Engineer: The target is a peptidase inhibitor I78 family protein from Palleronia: MTNPIRFALVLSALGLAGCVDDTDMSSAAPDLVSQGEMPRFCRGAAAEEFSARPMDVITLPAEPDQGMYTVPGQIDDLFFYCTFSAEGRLVGVDRA

The starting nanobody, numbered sequentially along its chain, is: EVQLVESGGGLVQAGGSLRLSCVASGIIVEFYLLAWYRQPPGNERDWVATIYDDITKYADSVKGRFTVSRDNAKNTLYLQMNSLEPEDTATYYCWDMYKRIWGQGTLVTVSS

Analyst: All structures and binding effects here are a prediction model's presumably reasonable guesses, and none is measured.

Engineer: What does T50N do in the binder's CDR2?

Analyst: Predicted binding is much stronger, and this mutant becomes the reference. Threonine hydrogen-bonds to target Q74 and rests against it. Asparagine keeps a hydrogen bond there while reaching target F79. Binder L33 also gains contact with F79, although binder W47 loses target Q74 and D76. The longer amide may satisfy its polar partner while letting the binder settle around the aromatic ring.

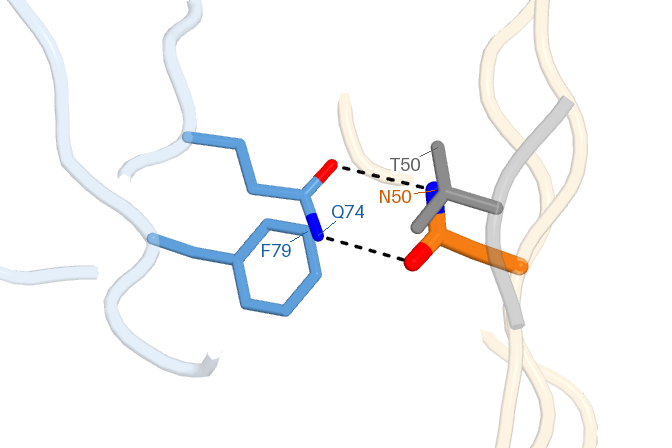
T50N beside target Q74 and F79, with the old side chain gray, the new one orange and target residues blue. Dashes in these pictures mark polar contacts in a single prediction; a bond that most other predictions lack is treated as absent in the text.

Engineer: With N50 in place, what about Y32R in CDR1?

Analyst: It ranks higher and is carried forward. The tyrosine only grazes target E63, whereas arginine forms a salt bridge with it. A long, positively charged side chain seems to make better use of that carboxylate.

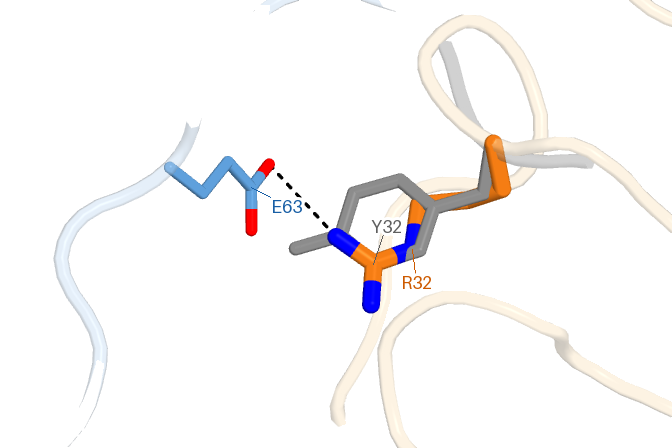
Y32R with target E63.

Engineer: How does M97Q in CDR3 fare?

Analyst: Predicted affinity decreases sharply. Methionine lies against target P72, G73, F79, F80 and Y81, with a backbone hydrogen bond to Y81. The glutamine mutant cannot be placed reliably, so its contacts are unknown. The two side chains are similar in length, which suggests that this largely nonpolar patch tolerates an amide poorly.

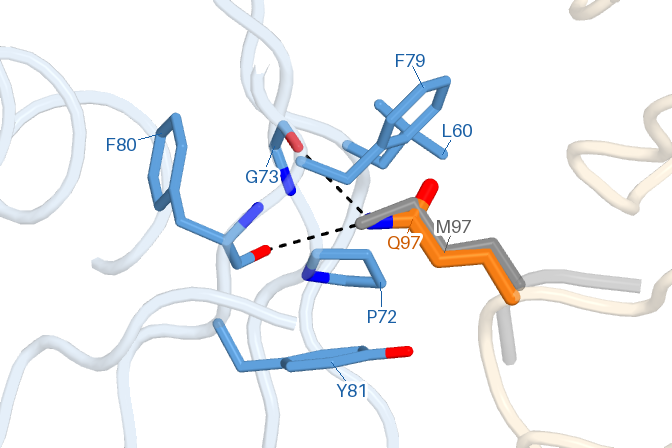
M97Q among target L60, P72, G73, F79, F80 and Y81.

Engineer: And L33Y, in CDR1?

Analyst: The calculation strongly disfavors it. Like leucine, tyrosine touches target L60 and F79, and it adds a hydrogen bond to target Q74. However, binder N50 loses its contact with F79. The larger ring may disturb the neighboring packing by more than a hydrogen bond can repay.

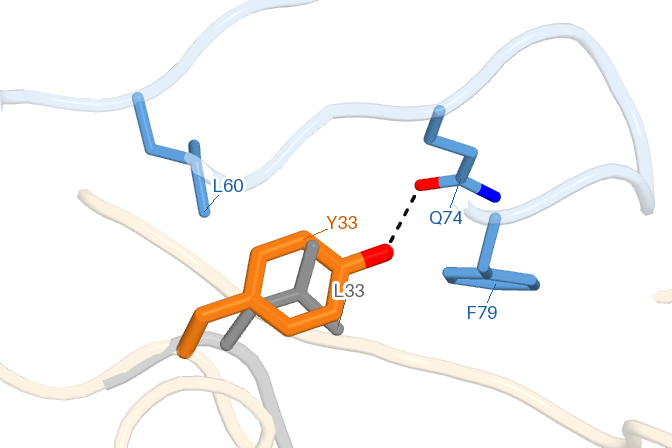
L33Y with target L60, Q74 and F79.

Engineer: What happens with Y98R in CDR3?

Analyst: Predicted binding is much weaker. Tyrosine covers target L60, E63 and P72 and hydrogen-bonds to the backbone of target P61. Arginine retains these contacts except L60 and forms a salt bridge with E63, but binder R32 loses its own bridge to that residue. The mutant may therefore give up nonpolar packing merely to exchange salt bridges.

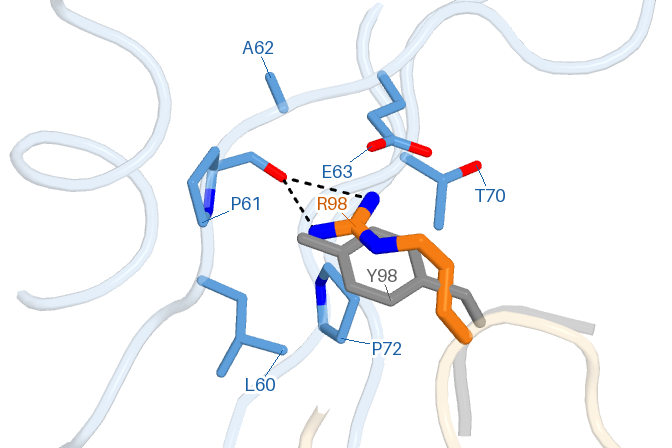
Y98R near target L60, P61, A62, E63, T70 and P72.

Engineer: Farther along CDR3, how does R100Y compare?

Analyst: It ranks far lower. Arginine leans on target Y81 in the reference, while the tyrosine mutant has no dependable binding geometry. Arginine's reach or its positive charge beside an aromatic ring could matter, but the contacts cannot distinguish these possibilities.

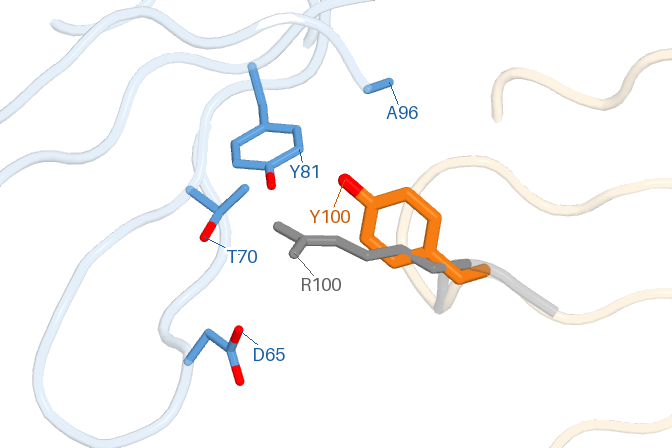
R100Y with target D65, T70, Y81 and A96.

Engineer: What about Y52M in CDR2?

Analyst: Predicted affinity falls steeply. Tyrosine rests on target L60, and methionine touches both L60 and target I58, so the contacts alone do not explain the loss. A rigid, flat ring may suit this hydrophobic surface better than a flexible chain.

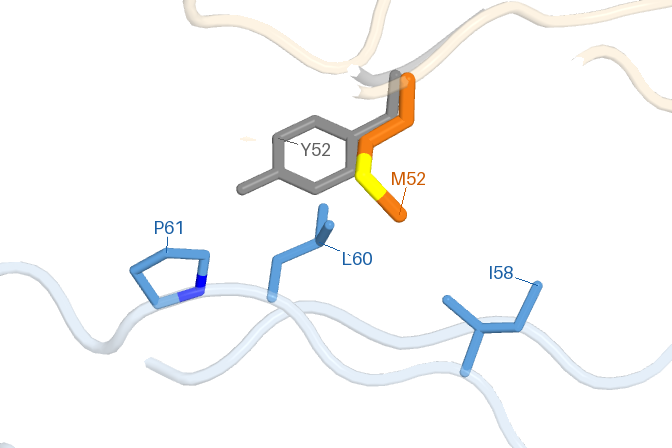
Y52M beside target I58, L60 and P61.

Engineer: Suppose R32S in CDR1 and Y98H in CDR3 come together?

Analyst: The pair ranks lower. Serine makes no lasting target contact, so the salt bridge from position 32 to target E63 disappears. Histidine only brushes target L60, E63 and P72, and lacks tyrosine's hydrogen bond to the target P61 backbone. Both shorter side chains seem to fall short of their partners, though neither mutation can be blamed separately.

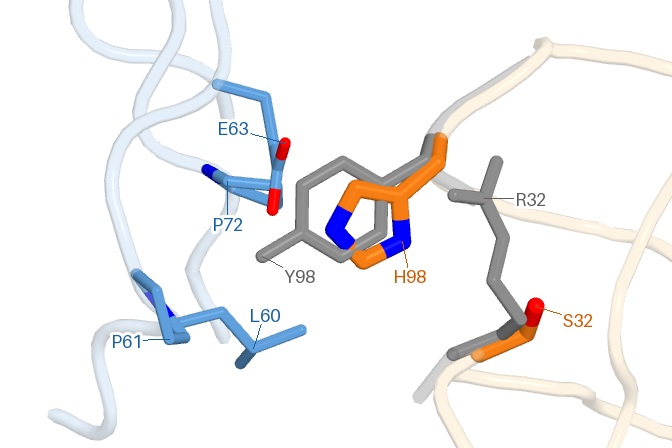
R32S and Y98H with target L60, P61, E63 and P72.

Engineer: How does K57W in CDR2 do?

Analyst: Predicted binding is essentially unchanged, so the reference keeps lysine. Lysine contacts target I58, and tryptophan extends that footprint to target Q74 and D76. Elsewhere, binder Y52 gains I58 while binder M97 loses target G73. These shifts may offset one another, and the broader contact brings no clear advantage.

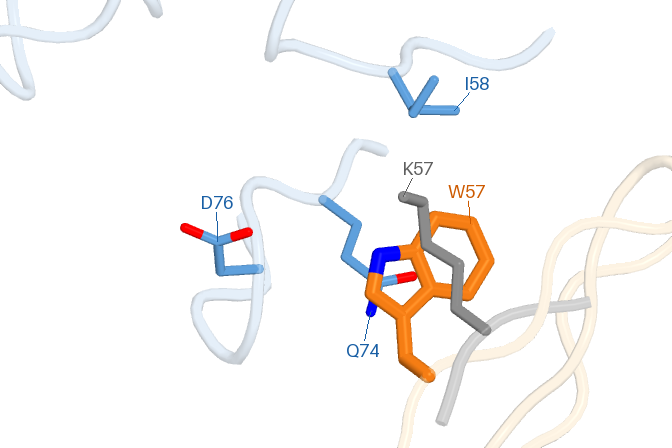
K57W alongside target I58, Q74 and D76.

Engineer: Back at binder position 50, what does N50D do?

Analyst: It is heavily disfavored by the calculation. Asparagine hydrogen-bonds to target Q74 and touches target F79, but with aspartate no trustworthy complex emerges. Aspartate has nearly the same shape, yet it is charged and its side chain cannot donate a hydrogen bond. Either difference could be costly beside F79, in a region that also holds the acidic target residues D76 and D77.

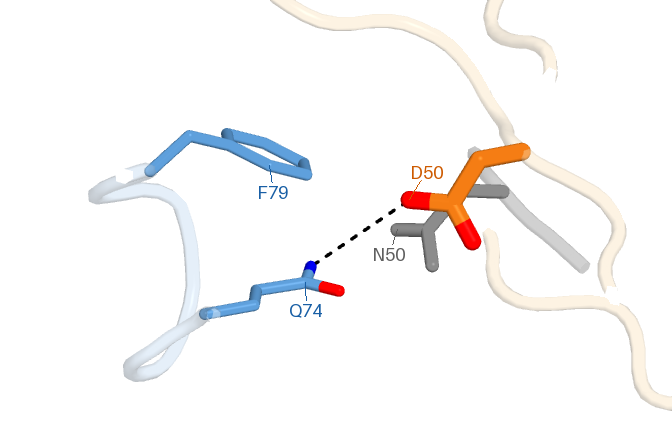
N50D with target Q74 and F79.

Engineer: And K57N in CDR2?

Analyst: Predicted binding weakens greatly. Lysine's contact with target I58 is gone, and asparagine only skims target Q74. Since tryptophan is tolerated here, the positive charge is probably less important than having enough nonpolar length to reach I58.

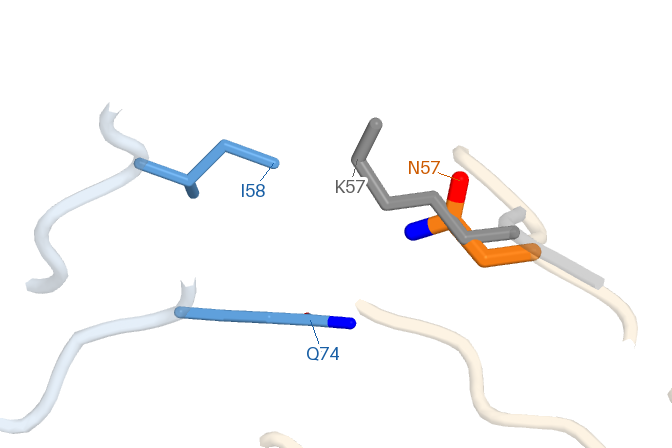
K57N near target I58 and Q74.

Engineer: What about K57G at the same position?

Analyst: This mutant ranks far below the reference, and its placement on the target is uncertain. Glycine has no side chain to lay against target I58, which fits the same interpretation. It may also make the binder's backbone more flexible.

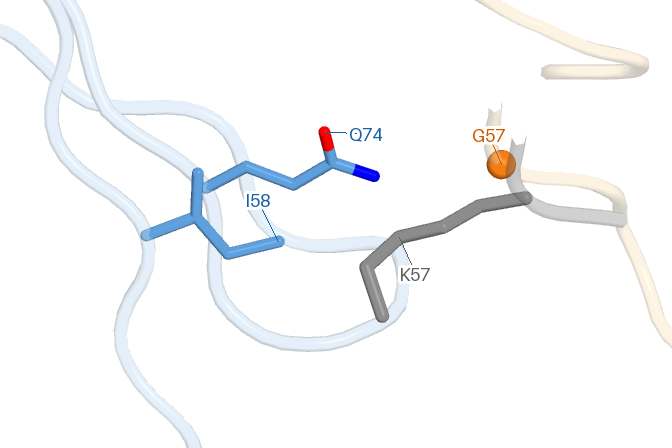
K57G with target I58 and Q74.

Engineer: How does W95Y, at the base of CDR3, fare?

Analyst: There is a large decrease in predicted affinity. Tryptophan sits against target F79 and A96 in the reference, whereas the tyrosine mutant finds no convincing position. An aromatic ring alone appears insufficient, perhaps because the broader indole is needed to fill this space.

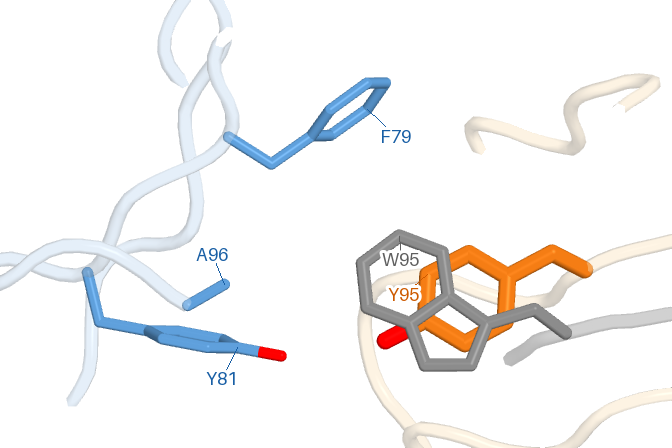
W95Y beside target F79, Y81 and A96.

Engineer: What does L33I do in CDR1?

Analyst: Predicted binding is far weaker. Leucine spans target L60 and F79, and the isoleucine mutant gives no reliable arrangement to compare. Isoleucine has the same size and similar hydrophobicity but branches closer to the backbone. Together with L33Y, this suggests that the site is selective about shape.

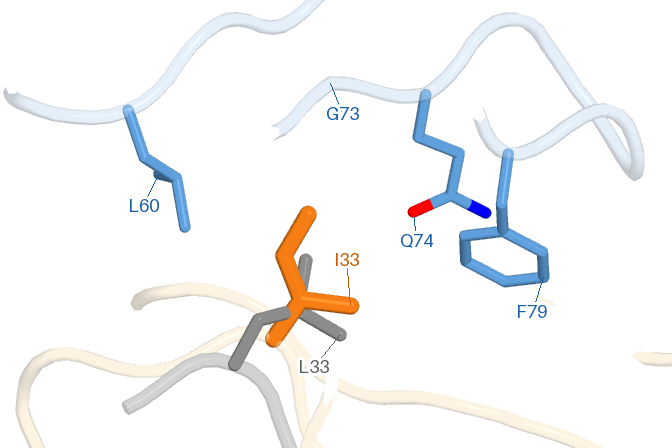
L33I among target L60, G73, Q74 and F79.

Engineer: What about M97L and Y98R together in CDR3?

Analyst: Predicted affinity increases, and the double mutant becomes the reference. Leucine keeps methionine's contacts with target P72, G73, F79 and Y81, including the backbone hydrogen bond to Y81, but gives up F80. Arginine loses tyrosine's contact with target L60, still lies against target E63 and P72, and hydrogen-bonds to the backbone of target T70 as well as P61. It also takes over the E63 salt bridge from binder R32. Elsewhere, binder L33 gains target Q74, and binder Y52 gains target I58.

Y98R alone is strongly disfavored against the same reference, so M97L makes the difference when arginine is present. Leucine may seat the loop so that arginine can reach T70. Whether it would help alongside the original tyrosine is unknown.

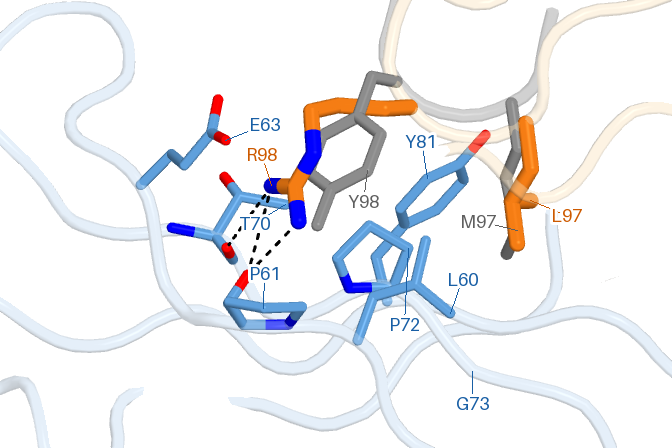
M97L and Y98R with target L60, P61, E63, T70, P72, G73 and Y81.

Engineer: From that reference, how does Y52D in CDR2 compare?

Analyst: It ranks much lower. Tyrosine now covers target I58 and L60, and the aspartate mutant cannot be positioned with confidence. A short, charged side chain is probably a poor partner for these hydrophobic residues, where even methionine fails to replace the ring.

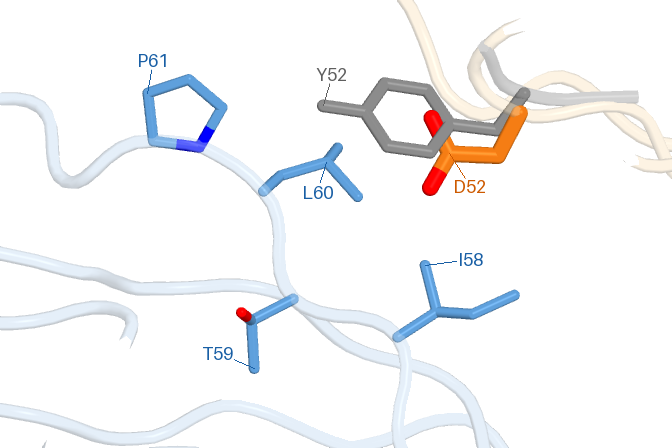
Y52D laid onto the earlier design's pose, with target I58, T59, L60 and P61.

Engineer: And its CDR2 neighbor, D53E?

Analyst: The calculation disfavors it by a wide margin. Aspartate has no persistent contact with the target, yet the glutamate mutant lacks a credible bound arrangement. The contacts do not explain this, although an effect on the shape of CDR2 is possible.

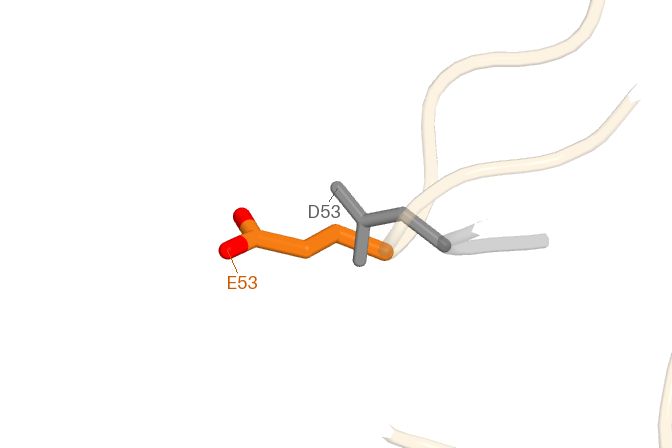
D53E, with no target residue close enough to be drawn.

Engineer: What happens when Y52T in CDR2 is paired with R100Y in CDR3?

Analyst: Predicted affinity drops greatly. In the reference, binder Y52 meets target I58 and L60, and binder R100 meets target Y81. How the double mutant would sit is unresolved. R100Y is already strongly disfavored in an earlier background, and threonine offers less surface than tyrosine, but their shares of this loss cannot be separated.

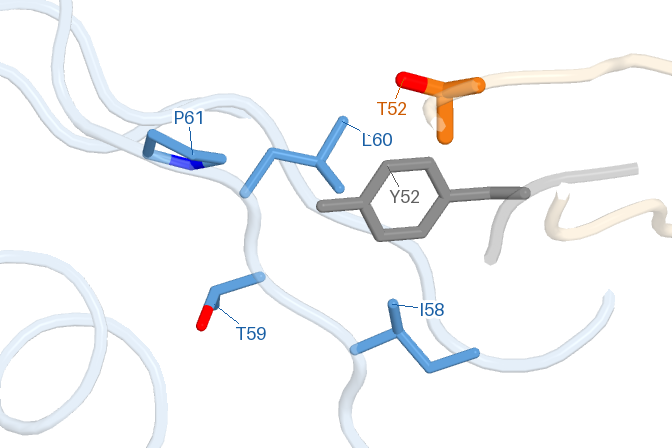
Y52T near target I58, T59, L60 and P61.

Engineer: How does K99H in CDR3 fare?

Analyst: Predicted binding is much weaker, so lysine stays. Neither side chain holds a steady contact with the target. Binder R32 even regains its salt bridge with target E63, which leaves the loss unexplained by the contacts.

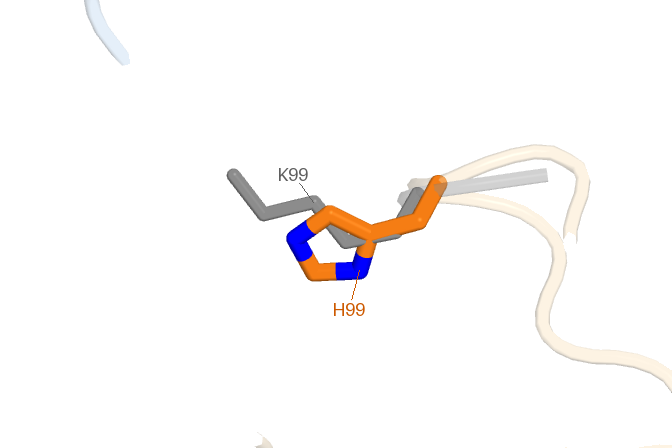
K99H, with no target residue near enough to show.

Engineer: Which design ranks highest overall?

Analyst: The one carrying Y32R, T50N, M97L and Y98R. It ranks far above the start, and its interface is predicted with confidence: EVQLVESGGGLVQAGGSLRLSCVASGIIVEFRLLAWYRQPPGNERDWVANIYDDITKYADSVKGRFTVSRDNAKNTLYLQMNSLEPEDTATYYCWDLRKRIWGQGTLVTVSS

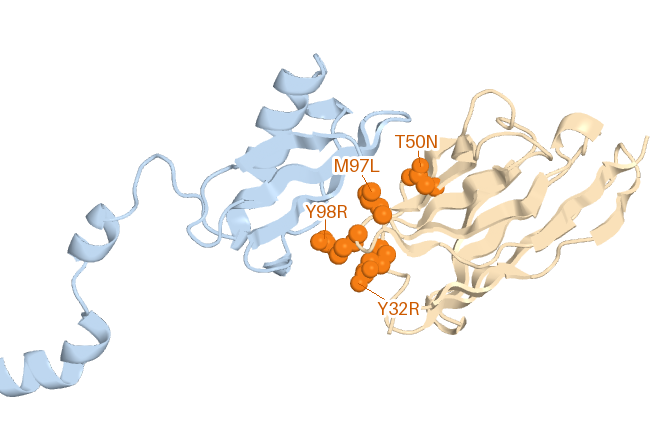
The whole final complex, with the target pale blue, the binder pale orange and the side chains that differ from the start as orange spheres.

Engineer: What does this target want from a binder?

Analyst: The predictions favor closely fitted packing around target F79, supplied by binder L33, W47, N50, W95 and L97. Within that group, they prefer leucine's shape at 33, a neutral amide at 50 that hydrogen-bonds to target Q74, and a broad indole at 95. Position 97 does best with a nonpolar side chain over target P72, G73 and Y81, alongside the backbone hydrogen bond to Y81.

Around this center, they favor binder Y52 against target I58 and L60, and binder R100 against target Y81. Binder R98 pairs with target E63 and bonds to the target backbone at P61 and T70, but it is favored with leucine at 97 and disfavored with methionine. Binder position 57 accepts lysine or tryptophan, although it is not among the final design's contacts.

The calculation disfavors aspartate at binder positions 50 and 52, glutamine at 97, short side chains at 57, and tyrosine at 33, 95 or 100. It also argues for caution with seemingly mild mutations: L33I and Y52M stay hydrophobic, and D53E and K99H alter residues with no steady target contact, yet all greatly weaken predicted binding.